# Nanobody variants against a BrnT family toxin

The target is a bacterial toxin of the BrnT family. The site considered here spans several beta strands, the end of a helix and neighboring loops.

Target sequence: MNFTWNQAKRLANLKKHGLDLADASRVFAGHTLTHPDTRFPYDEALFSTVGLLRVEVEVIAHTETEDAIQVISMRKAERHEREY

Starting nanobody: QVQLQESGGGLVQAGGSLRLSCTTSGFTLALRIKSWFRQAPGEEREFVGAIRKFSGDTDYADSVKGRFTISRDNAKNTFYLQMNSLKTEDTAVYYCAATEINIPGPITPSDMQYWGQGTQVTVSS

The predicted pose of the binder on its target:
């Protein structure tokens, strides 16, 4: 599985959330739940994944193919998201 | 939703080989684990093996290691169980199963979200 990101978005995510998109592969390697993100219907390949980075529950927005994941953003889960 | 259908079961002599197929359909891109289970009469459904989407790693029950191989063909939305050196103890209904939950450790039937209907494999002596 190839993990990619836009470098400008990586830097913005660090500034805004304190999280590095380059660490997303560590979240995907652990226990996760993934579902399609239906907020933008024309982009059927957009997904949301909930998992752990160290001890914190994170939410990752990404695209996905059979061979690649493009990481878009990573943020801390809100209370209702941790209940999955 | 995701749907799974097994094919390729049948009668085979001990020492023989058989290849099972599981065709997946529906929204399959989020599937994380694709697996095979089996159930002999009067027994619980047991793990046979699995393939993980991200690593491509395969994992097998000790009873089938070295004899069974899982592979996939993503272009056909199909994954396979190649069964070699079959024993009468391998006689069971074989099920394919899958889940959208990534599970880095041992896999149990309760971890699976989607199941096929099963295909009978009978190994005669």
């Amino acid at each position: 599985m190839n993990f990619t990101w836009n470098q400008a978005k990586r830097l913005a995510n660090l500034k805004k959330h304190g999280l590095d998109l380059a660490d997303a592969s560590r979240v995907f390697a652990g226990h996760t739940l993934t579902h399609p993100d239906t907020r933008f219907p024309y982009d059927e390949a957009l997904f949301s994944t909930v998992g752990l980075l160290r001890v914190e529950v994170e939410v990752i927005a990404h695209t996905e193919t059979e061979d690649a994941i493009q990481v878009i953003s990573m943020r801390k889960a809100e209370r209702h998201e941790r209940e999955y | 939703q995701v749907q799974l259908q097994e094919s390729g079961g049948g009668l085979v002599q001990a020492g023989g080989s058989l290849r099972l197929s599981c065709t997946t359909s529906g929204f399959t891109l989020a599937l994380r684990i694709k697996s095979w289970f089996r159930q002999a009469p009067g027994e619980e459904r047991e793990f046979v093996g699995a393939i993980r989407k991200f690593s491509g790693d395969t994992d097998y029950a000790d009873s089938v290691k070295g004899r069974f191989t899982i592979s996939r063909d993503n272009a056909k939305n199909t994954f396979y169980l190649q069964m070699n050196s079959l024993k009468t103890e391998d006689t069971a209904v074989y099920y394919c199963a899958a889940t959208e939950i990534n599970i880095p450790g041992p896999i149990t039937p309760s971890d699976m979200q989607y199941w096929g209907q099963g295909t009978q494999v009978t190994v005669s002596s």

All structures and binding effects below are computed predictions, not measurements. Residues are numbered sequentially along each chain, without an antibody numbering scheme. Each variant is made from and compared with the parent, meaning the best design so far. Mutations are always in the binder, usually in its binding loops, CDR1 to CDR3.

## Variant 1: Ile101Leu

The starting design has no reliable modeled pose, so the contacts of Ile101 in CDR3 are unknown. Ile101Leu: no predicted change in binding. Leucine rests against target Leu33, but exchanging these similar hydrophobic side chains brings no clear advantage, and the parent stays.

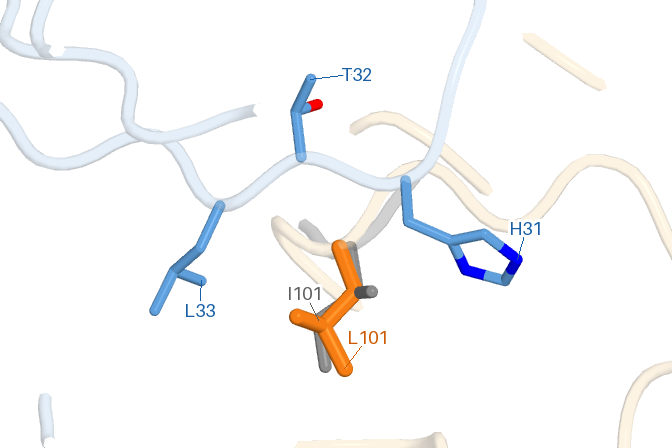
Ile101Leu, with the old side chain in gray, the new one in orange, and target His31, Thr32 and Leu33 in blue. The close-ups each come from a single predicted structure, whose polar contacts are dashed; the description keeps to bonds found in a majority of the models.

## Variant 2: Pro104Gly

Pro104, also in CDR3, likewise has no assignable contacts. At first look, Pro104Gly seems to hurt predicted binding. The pose remains uncertain, so contacts offer no explanation, though glycine may loosen a loop that proline stiffens.

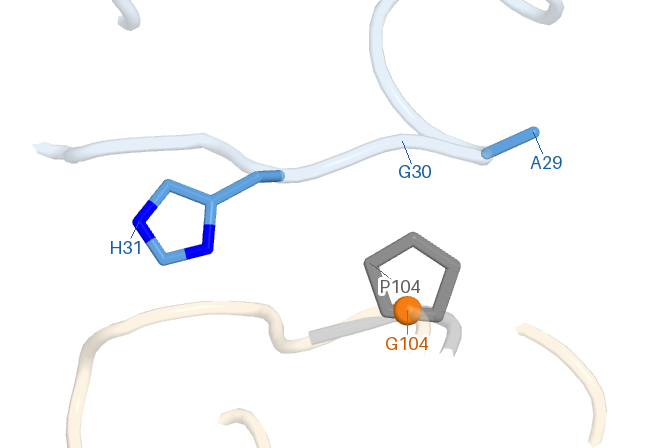
Pro104Gly with target Ala29, Gly30 and His31.

## Variant 3: Leu29Asn

Leu29 lies in CDR1, its partners also undefined. If the binder takes on Leu29Asn, its engagement with the target is expected to be impaired. Again no dependable pose emerges, and the loss of hydrophobic surface is only a possible cause.

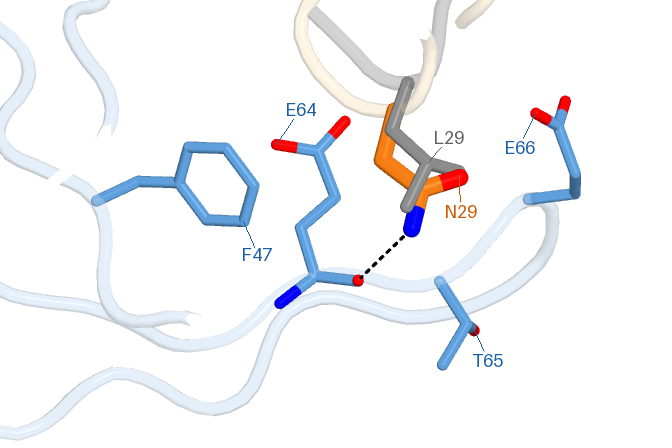
Leu29Asn with target Phe47, Glu64, Thr65 and Glu66.

## Variant 4: Phe54Leu

Phe54 sits in CDR2 of the same unplaced parent. Phe54Leu: a far better predicted binder, and the new parent. Leu54 nestles against target Met1 and Phe28, and its backbone hydrogen-bonds to that of Met1. The smaller, branched side chain probably fits a hydrophobic patch where a rigid ring cannot settle.

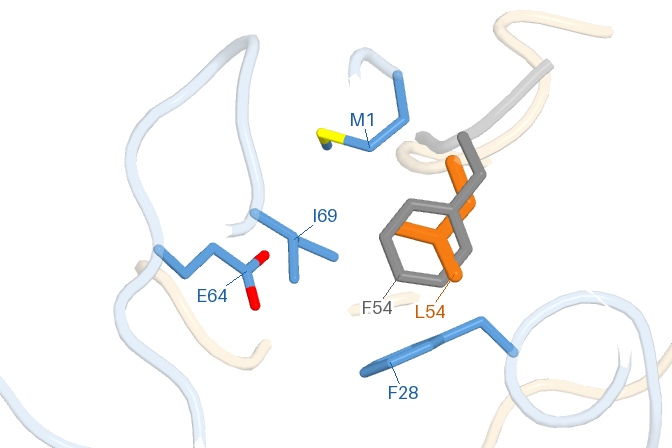
Phe54Leu with target Met1, Phe28, Glu64 and Ile69.

## Variant 5: Ile101Arg

In this parent, Ile101 only grazes target Thr32 and Leu33. On a quick assessment, Ile101Arg seems to help predicted binding, and it is carried forward. Arginine touches the same pair just as lightly, so contacts do not explain the gain. A flexible, charged side chain may suit a partly exposed position.

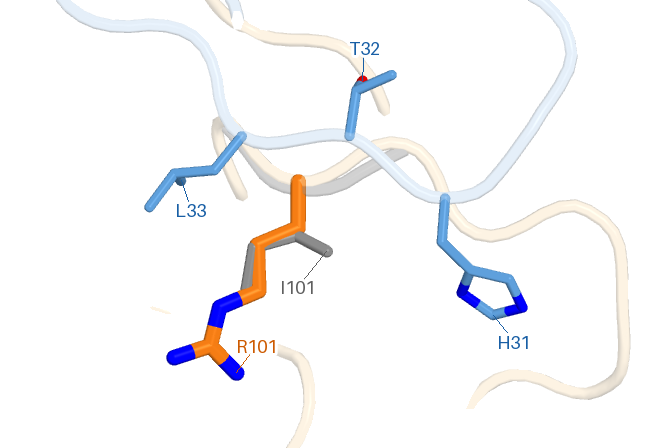
Ile101Arg with target His31, Thr32 and Leu33.

## Variant 6: Arg101Trp

Arg101 brushes target Thr32 and Leu33. With Arg101Trp, engagement is predicted to suffer. Tryptophan packs against both residues, and binder Ile103 gains contact with target His31. The added packing apparently fails to make up for losing arginine, which stays in the parent.

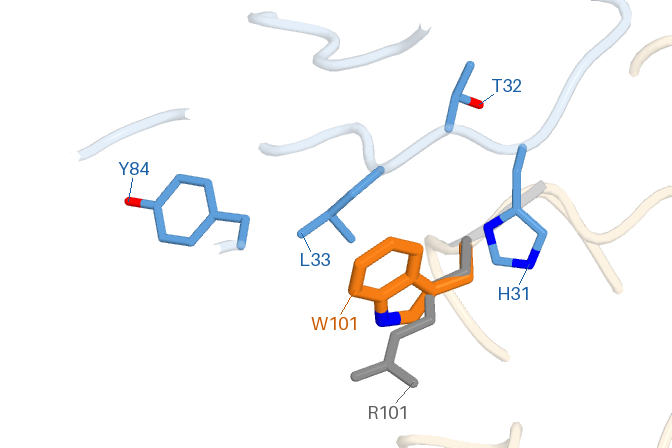
Arg101Trp with target His31, Thr32, Leu33 and Tyr84.

## Variant 7: Ala30Tyr and Gln113His

Ala30 in CDR1 contacts target Thr34 and Phe47, while Gln113 in CDR3 scarcely reaches target Leu33. The pair together: a better predicted binder, and both mutations enter the parent.

Tyr30 keeps alanine's partners and adds target Pro36, whereas His113 makes no lasting contact. Binder Glu100 also gains packing against target Leu33 and Thr34. The tyrosine ring plausibly covers more nonpolar surface, but neither mutation is tested alone, so neither can take the credit.

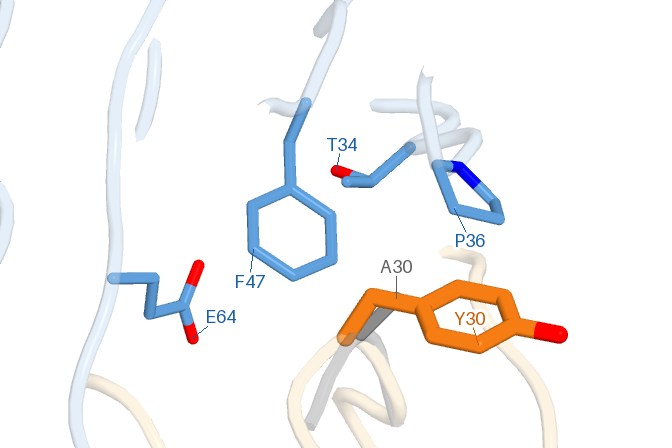
Ala30Tyr with target Thr34, Pro36, Phe47 and Glu64.

## Variant 8: Phe27Met and Lys53Tyr

Phe27 in CDR1 lies against target Pro36 and Phe47. Lys53 in CDR2 touches target Met1 and Glu66, forms a salt bridge with Glu64 and hydrogen-bonds to the Thr65 backbone. These mutations seem to hurt predicted binding badly.

Met27 retains only Phe47, Tyr53 makes just a hydrogen bond to the Glu66 backbone, and binder Arg32 loses its hydrogen bond to target Thr34. Removing a positive charge beside acidic residues may be costly, although the two effects cannot be separated.

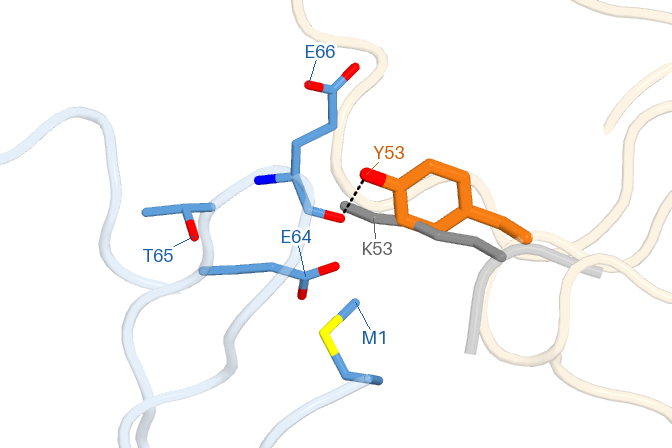
Lys53Tyr with target Met1, Glu64, Thr65 and Glu66.

## Variant 9: Glu100Gln

Glu100 in CDR3 packs against target Leu33 and Thr34 and shares a backbone hydrogen bond with Thr34. If the binder takes on Glu100Gln, its engagement is expected to be preserved. Glutamine keeps the backbone bond and Leu33 contact, trading Thr34 packing for hydrogen bonds to target His35 and the Thr34 backbone. These may merely replace bonds to water. The parent keeps glutamate.

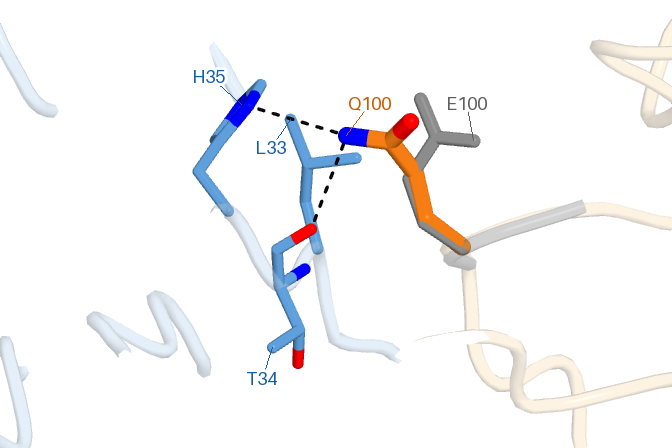
Glu100Gln with target Leu33, Thr34 and His35.

## Variant 10: Arg32His

Arg32 in CDR1 packs against and hydrogen-bonds to target Thr34, and forms a salt bridge with target Glu64. Arg32His: essentially no change in predicted binding, and no change of parent.

Histidine touches both partners and hydrogen-bonds to Glu64. Elsewhere, binder Asn102 gains a backbone hydrogen bond to target Thr32, while Leu54 loses its bond to target Met1. A hydrogen bond to Glu64 can apparently stand in for the salt bridge.

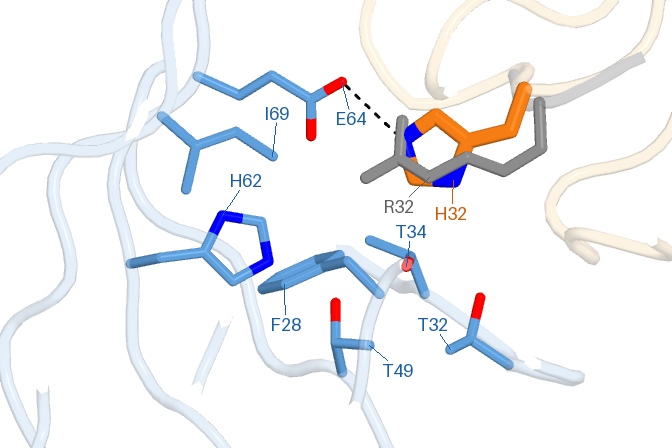
Arg32His with target residues including Thr34, His62 and Glu64.

## Variant 11: Arg32Thr

The parent's Arg32 again links target Thr34 and Glu64. A first reading of Arg32Thr suggests severe harm to predicted binding. The nanobody can no longer be placed reliably. Threonine is probably too short to reach Glu64 as arginine and histidine do.

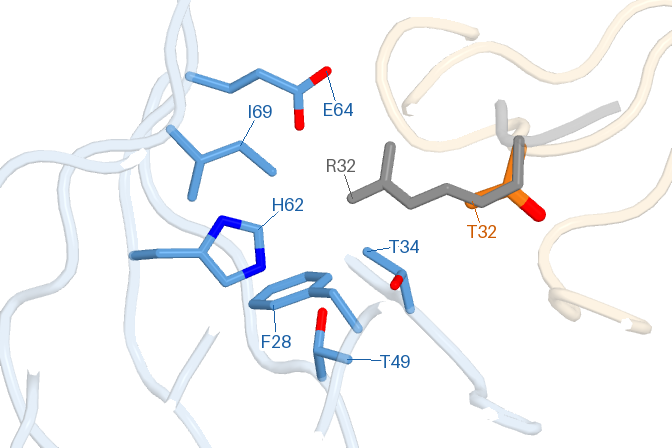
Arg32Thr with target residues including Thr34, Thr49 and Glu64.

## Variant 12: Asn102Tyr

Asn102 in CDR3 hydrogen-bonds to the backbone of target Phe28 and Gly30, and pairs backbone to backbone with target Thr32. With Asn102Tyr, engagement is predicted to be greatly impaired. No trustworthy pose remains. A bulky ring presumably cannot reproduce the small amide's bonds at the helix end.

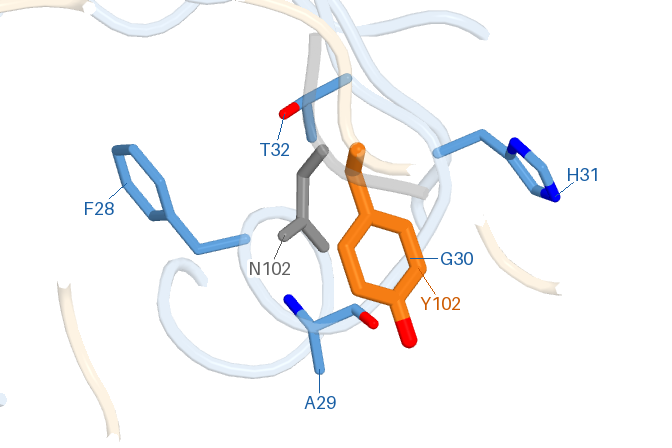
Asn102Tyr laid onto the parent's pose, with target Phe28 through Thr32.

## Variant 13: Tyr30Ala and Arg101Leu

Tyr30 covers target Thr34, Pro36 and Phe47, and in this parent Arg101 leans on target Leu33. The double mutation: a worse predicted binder.

Ala30 gives up Pro36, while Leu101 keeps Leu33. Binder Phe27 also loses target Pro36 and Phe47, and Glu100 loses Leu33. Tyrosine may support the packing around it, but the missing arginine could also explain the decline.

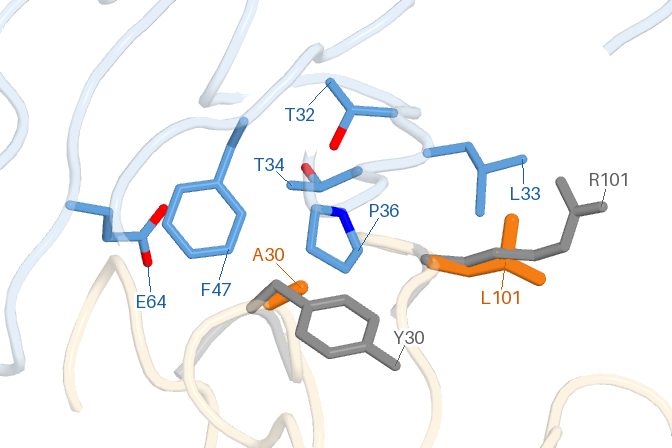
Tyr30Ala and Arg101Leu with target residues including Leu33, Thr34, Pro36 and Phe47.

## Variant 14: Glu100His

Glu100 meets target Leu33 and Thr34, with a backbone bond to the latter. In the model, Glu100His seems binding-neutral, and it is not adopted. Histidine retains only the backbone bond, and binder Phe27 loses its packing on target Pro36 and Phe47. Glutamate, glutamine and histidine all keep that bond, suggesting that the main chain matters most here.

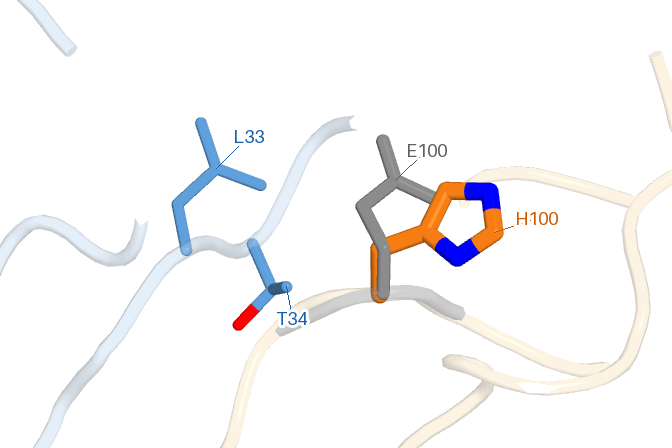
Glu100His with target Leu33 and Thr34.

## Variant 15: Leu29Tyr and Tyr30Leu

Leu29 sits against target Thr65 and Glu66, and Tyr30 against target Thr34, Pro36 and Phe47. If the binder swaps these neighbors, its engagement is expected to fall sharply.

Tyr29 contacts Phe47 in place of leucine's partners, and Leu30 keeps only Pro36 and Phe47. Binder Phe27 loses its packing, and Glu100 loses target Leu33. The composition is unchanged, so the placement of each shape probably matters, though either mutation could be responsible.

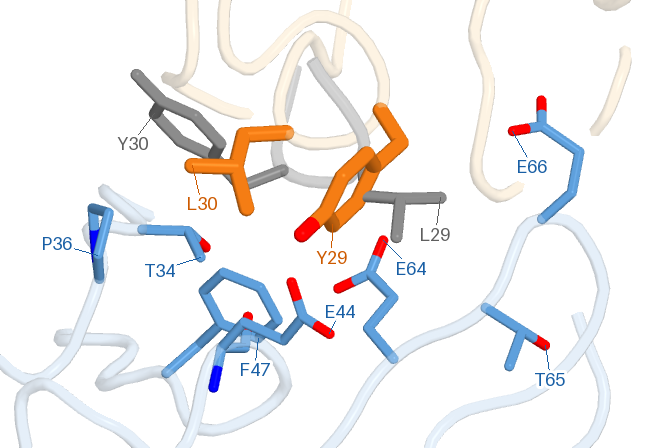
Leu29Tyr and Tyr30Leu with target residues including Thr34, Pro36, Phe47, Thr65 and Glu66.

## Variant 16: Arg101Ile

Arg101 rests on target Leu33, and Arg101Ile restores the starting residue. The reversal seems to hurt predicted binding. Isoleucine only skims target Thr32 and Leu33, while binder Ile103 picks up target His31. This agrees with variant 5 and suggests that arginine's advantage persists in the current parent.

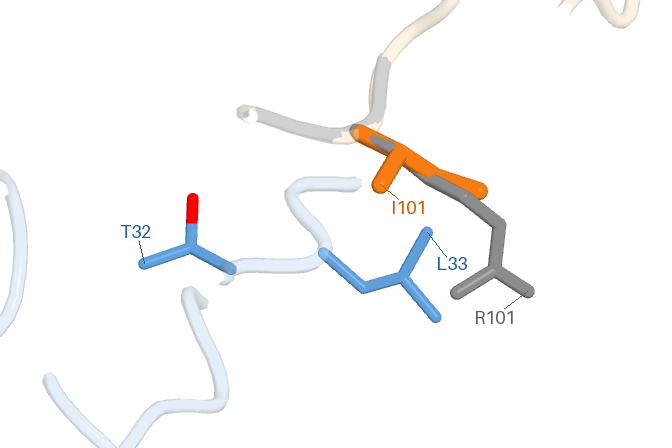
Arg101Ile with target Thr32 and Leu33.

## Variant 17: Arg32Tyr and Arg101Ser

Arg32 engages target Thr34 and Glu64, while Arg101 contacts target Leu33. Both replacements together: a far worse predicted binder. The model finds no convincing pose. Tyrosine may fit poorly where arginine and histidine are accommodated, but two positive charges disappear at once and the cause remains unresolved.

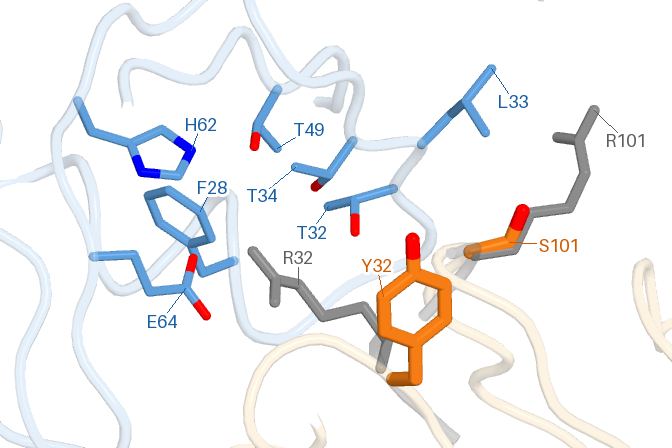
Arg32Tyr and Arg101Ser laid onto the parent's pose, with target residues including Leu33, Thr34 and Glu64.

## Variant 18: Asn102Asp

Asn102 bonds to the target backbone at Phe28, Gly30 and Thr32. On inspection, Asn102Asp seems to damage predicted binding greatly. The pose becomes uncertain. Aspartate matches asparagine in size, but is negatively charged and lacks its side-chain hydrogen-bond donor. Together with Asn102Tyr, this suggests a need for a compact donor facing the target's backbone carbonyls.

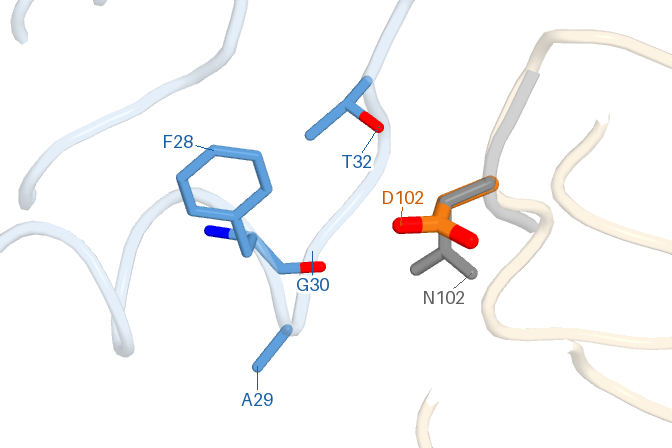
Asn102Asp laid onto the parent's pose, with target Phe28, Ala29, Gly30 and Thr32.

## The design with Ala30Tyr, Phe54Leu, Ile101Arg and Gln113His

Variant 7 is the best design overall, and it is predicted to bind far better than the start. Its interface is modeled with confidence and includes a hydrogen bond from framework Asn74 to target Glu66.

Final sequence: QVQLQESGGGLVQAGGSLRLSCTTSGFTLYLRIKSWFRQAPGEEREFVGAIRKLSGDTDYADSVKGRFTISRDNAKNTFYLQMNSLKTEDTAVYYCAATERNIPGPITPSDMHYWGQGTQVTVSS

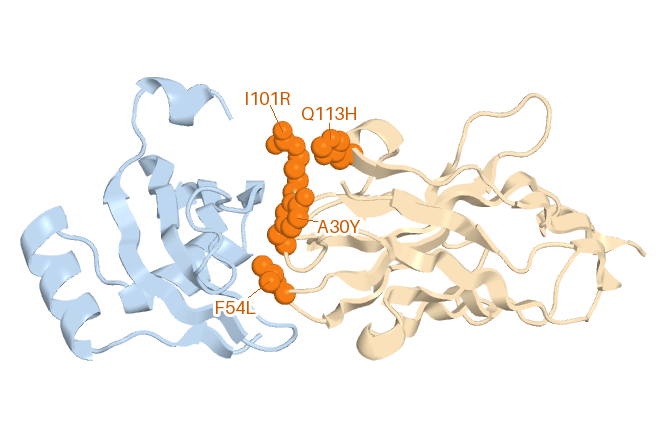
The whole final complex, with the target in pale blue, the binder in pale orange, and side chains that differ from the start as orange spheres.

## What this target wants from a binder

The predictions favor nonpolar contact in two regions. Binder Leu54 suits target Met1 and Phe28, while the rings of Phe27 and Tyr30 cover target Pro36 and Phe47, although both rings are tested only in paired mutations. Near target Glu64 to Glu66, the favored binder keeps Leu29 and Lys53, with arginine or histidine at position 32 to reach Glu64.

In CDR3, the models favor hydrogen bonds to the target's backbone, especially from the small amide of Asn102. Position 100 accepts several polar side chains while keeping its backbone bond, and position 101 prefers arginine to isoleucine or tryptophan.

The predictions argue against phenylalanine at 54, a short side chain such as threonine at 32, and bulk or negative charge at 102. On the more limited evidence of the starting design, they also disfavor asparagine at 29 and glycine in place of Pro104.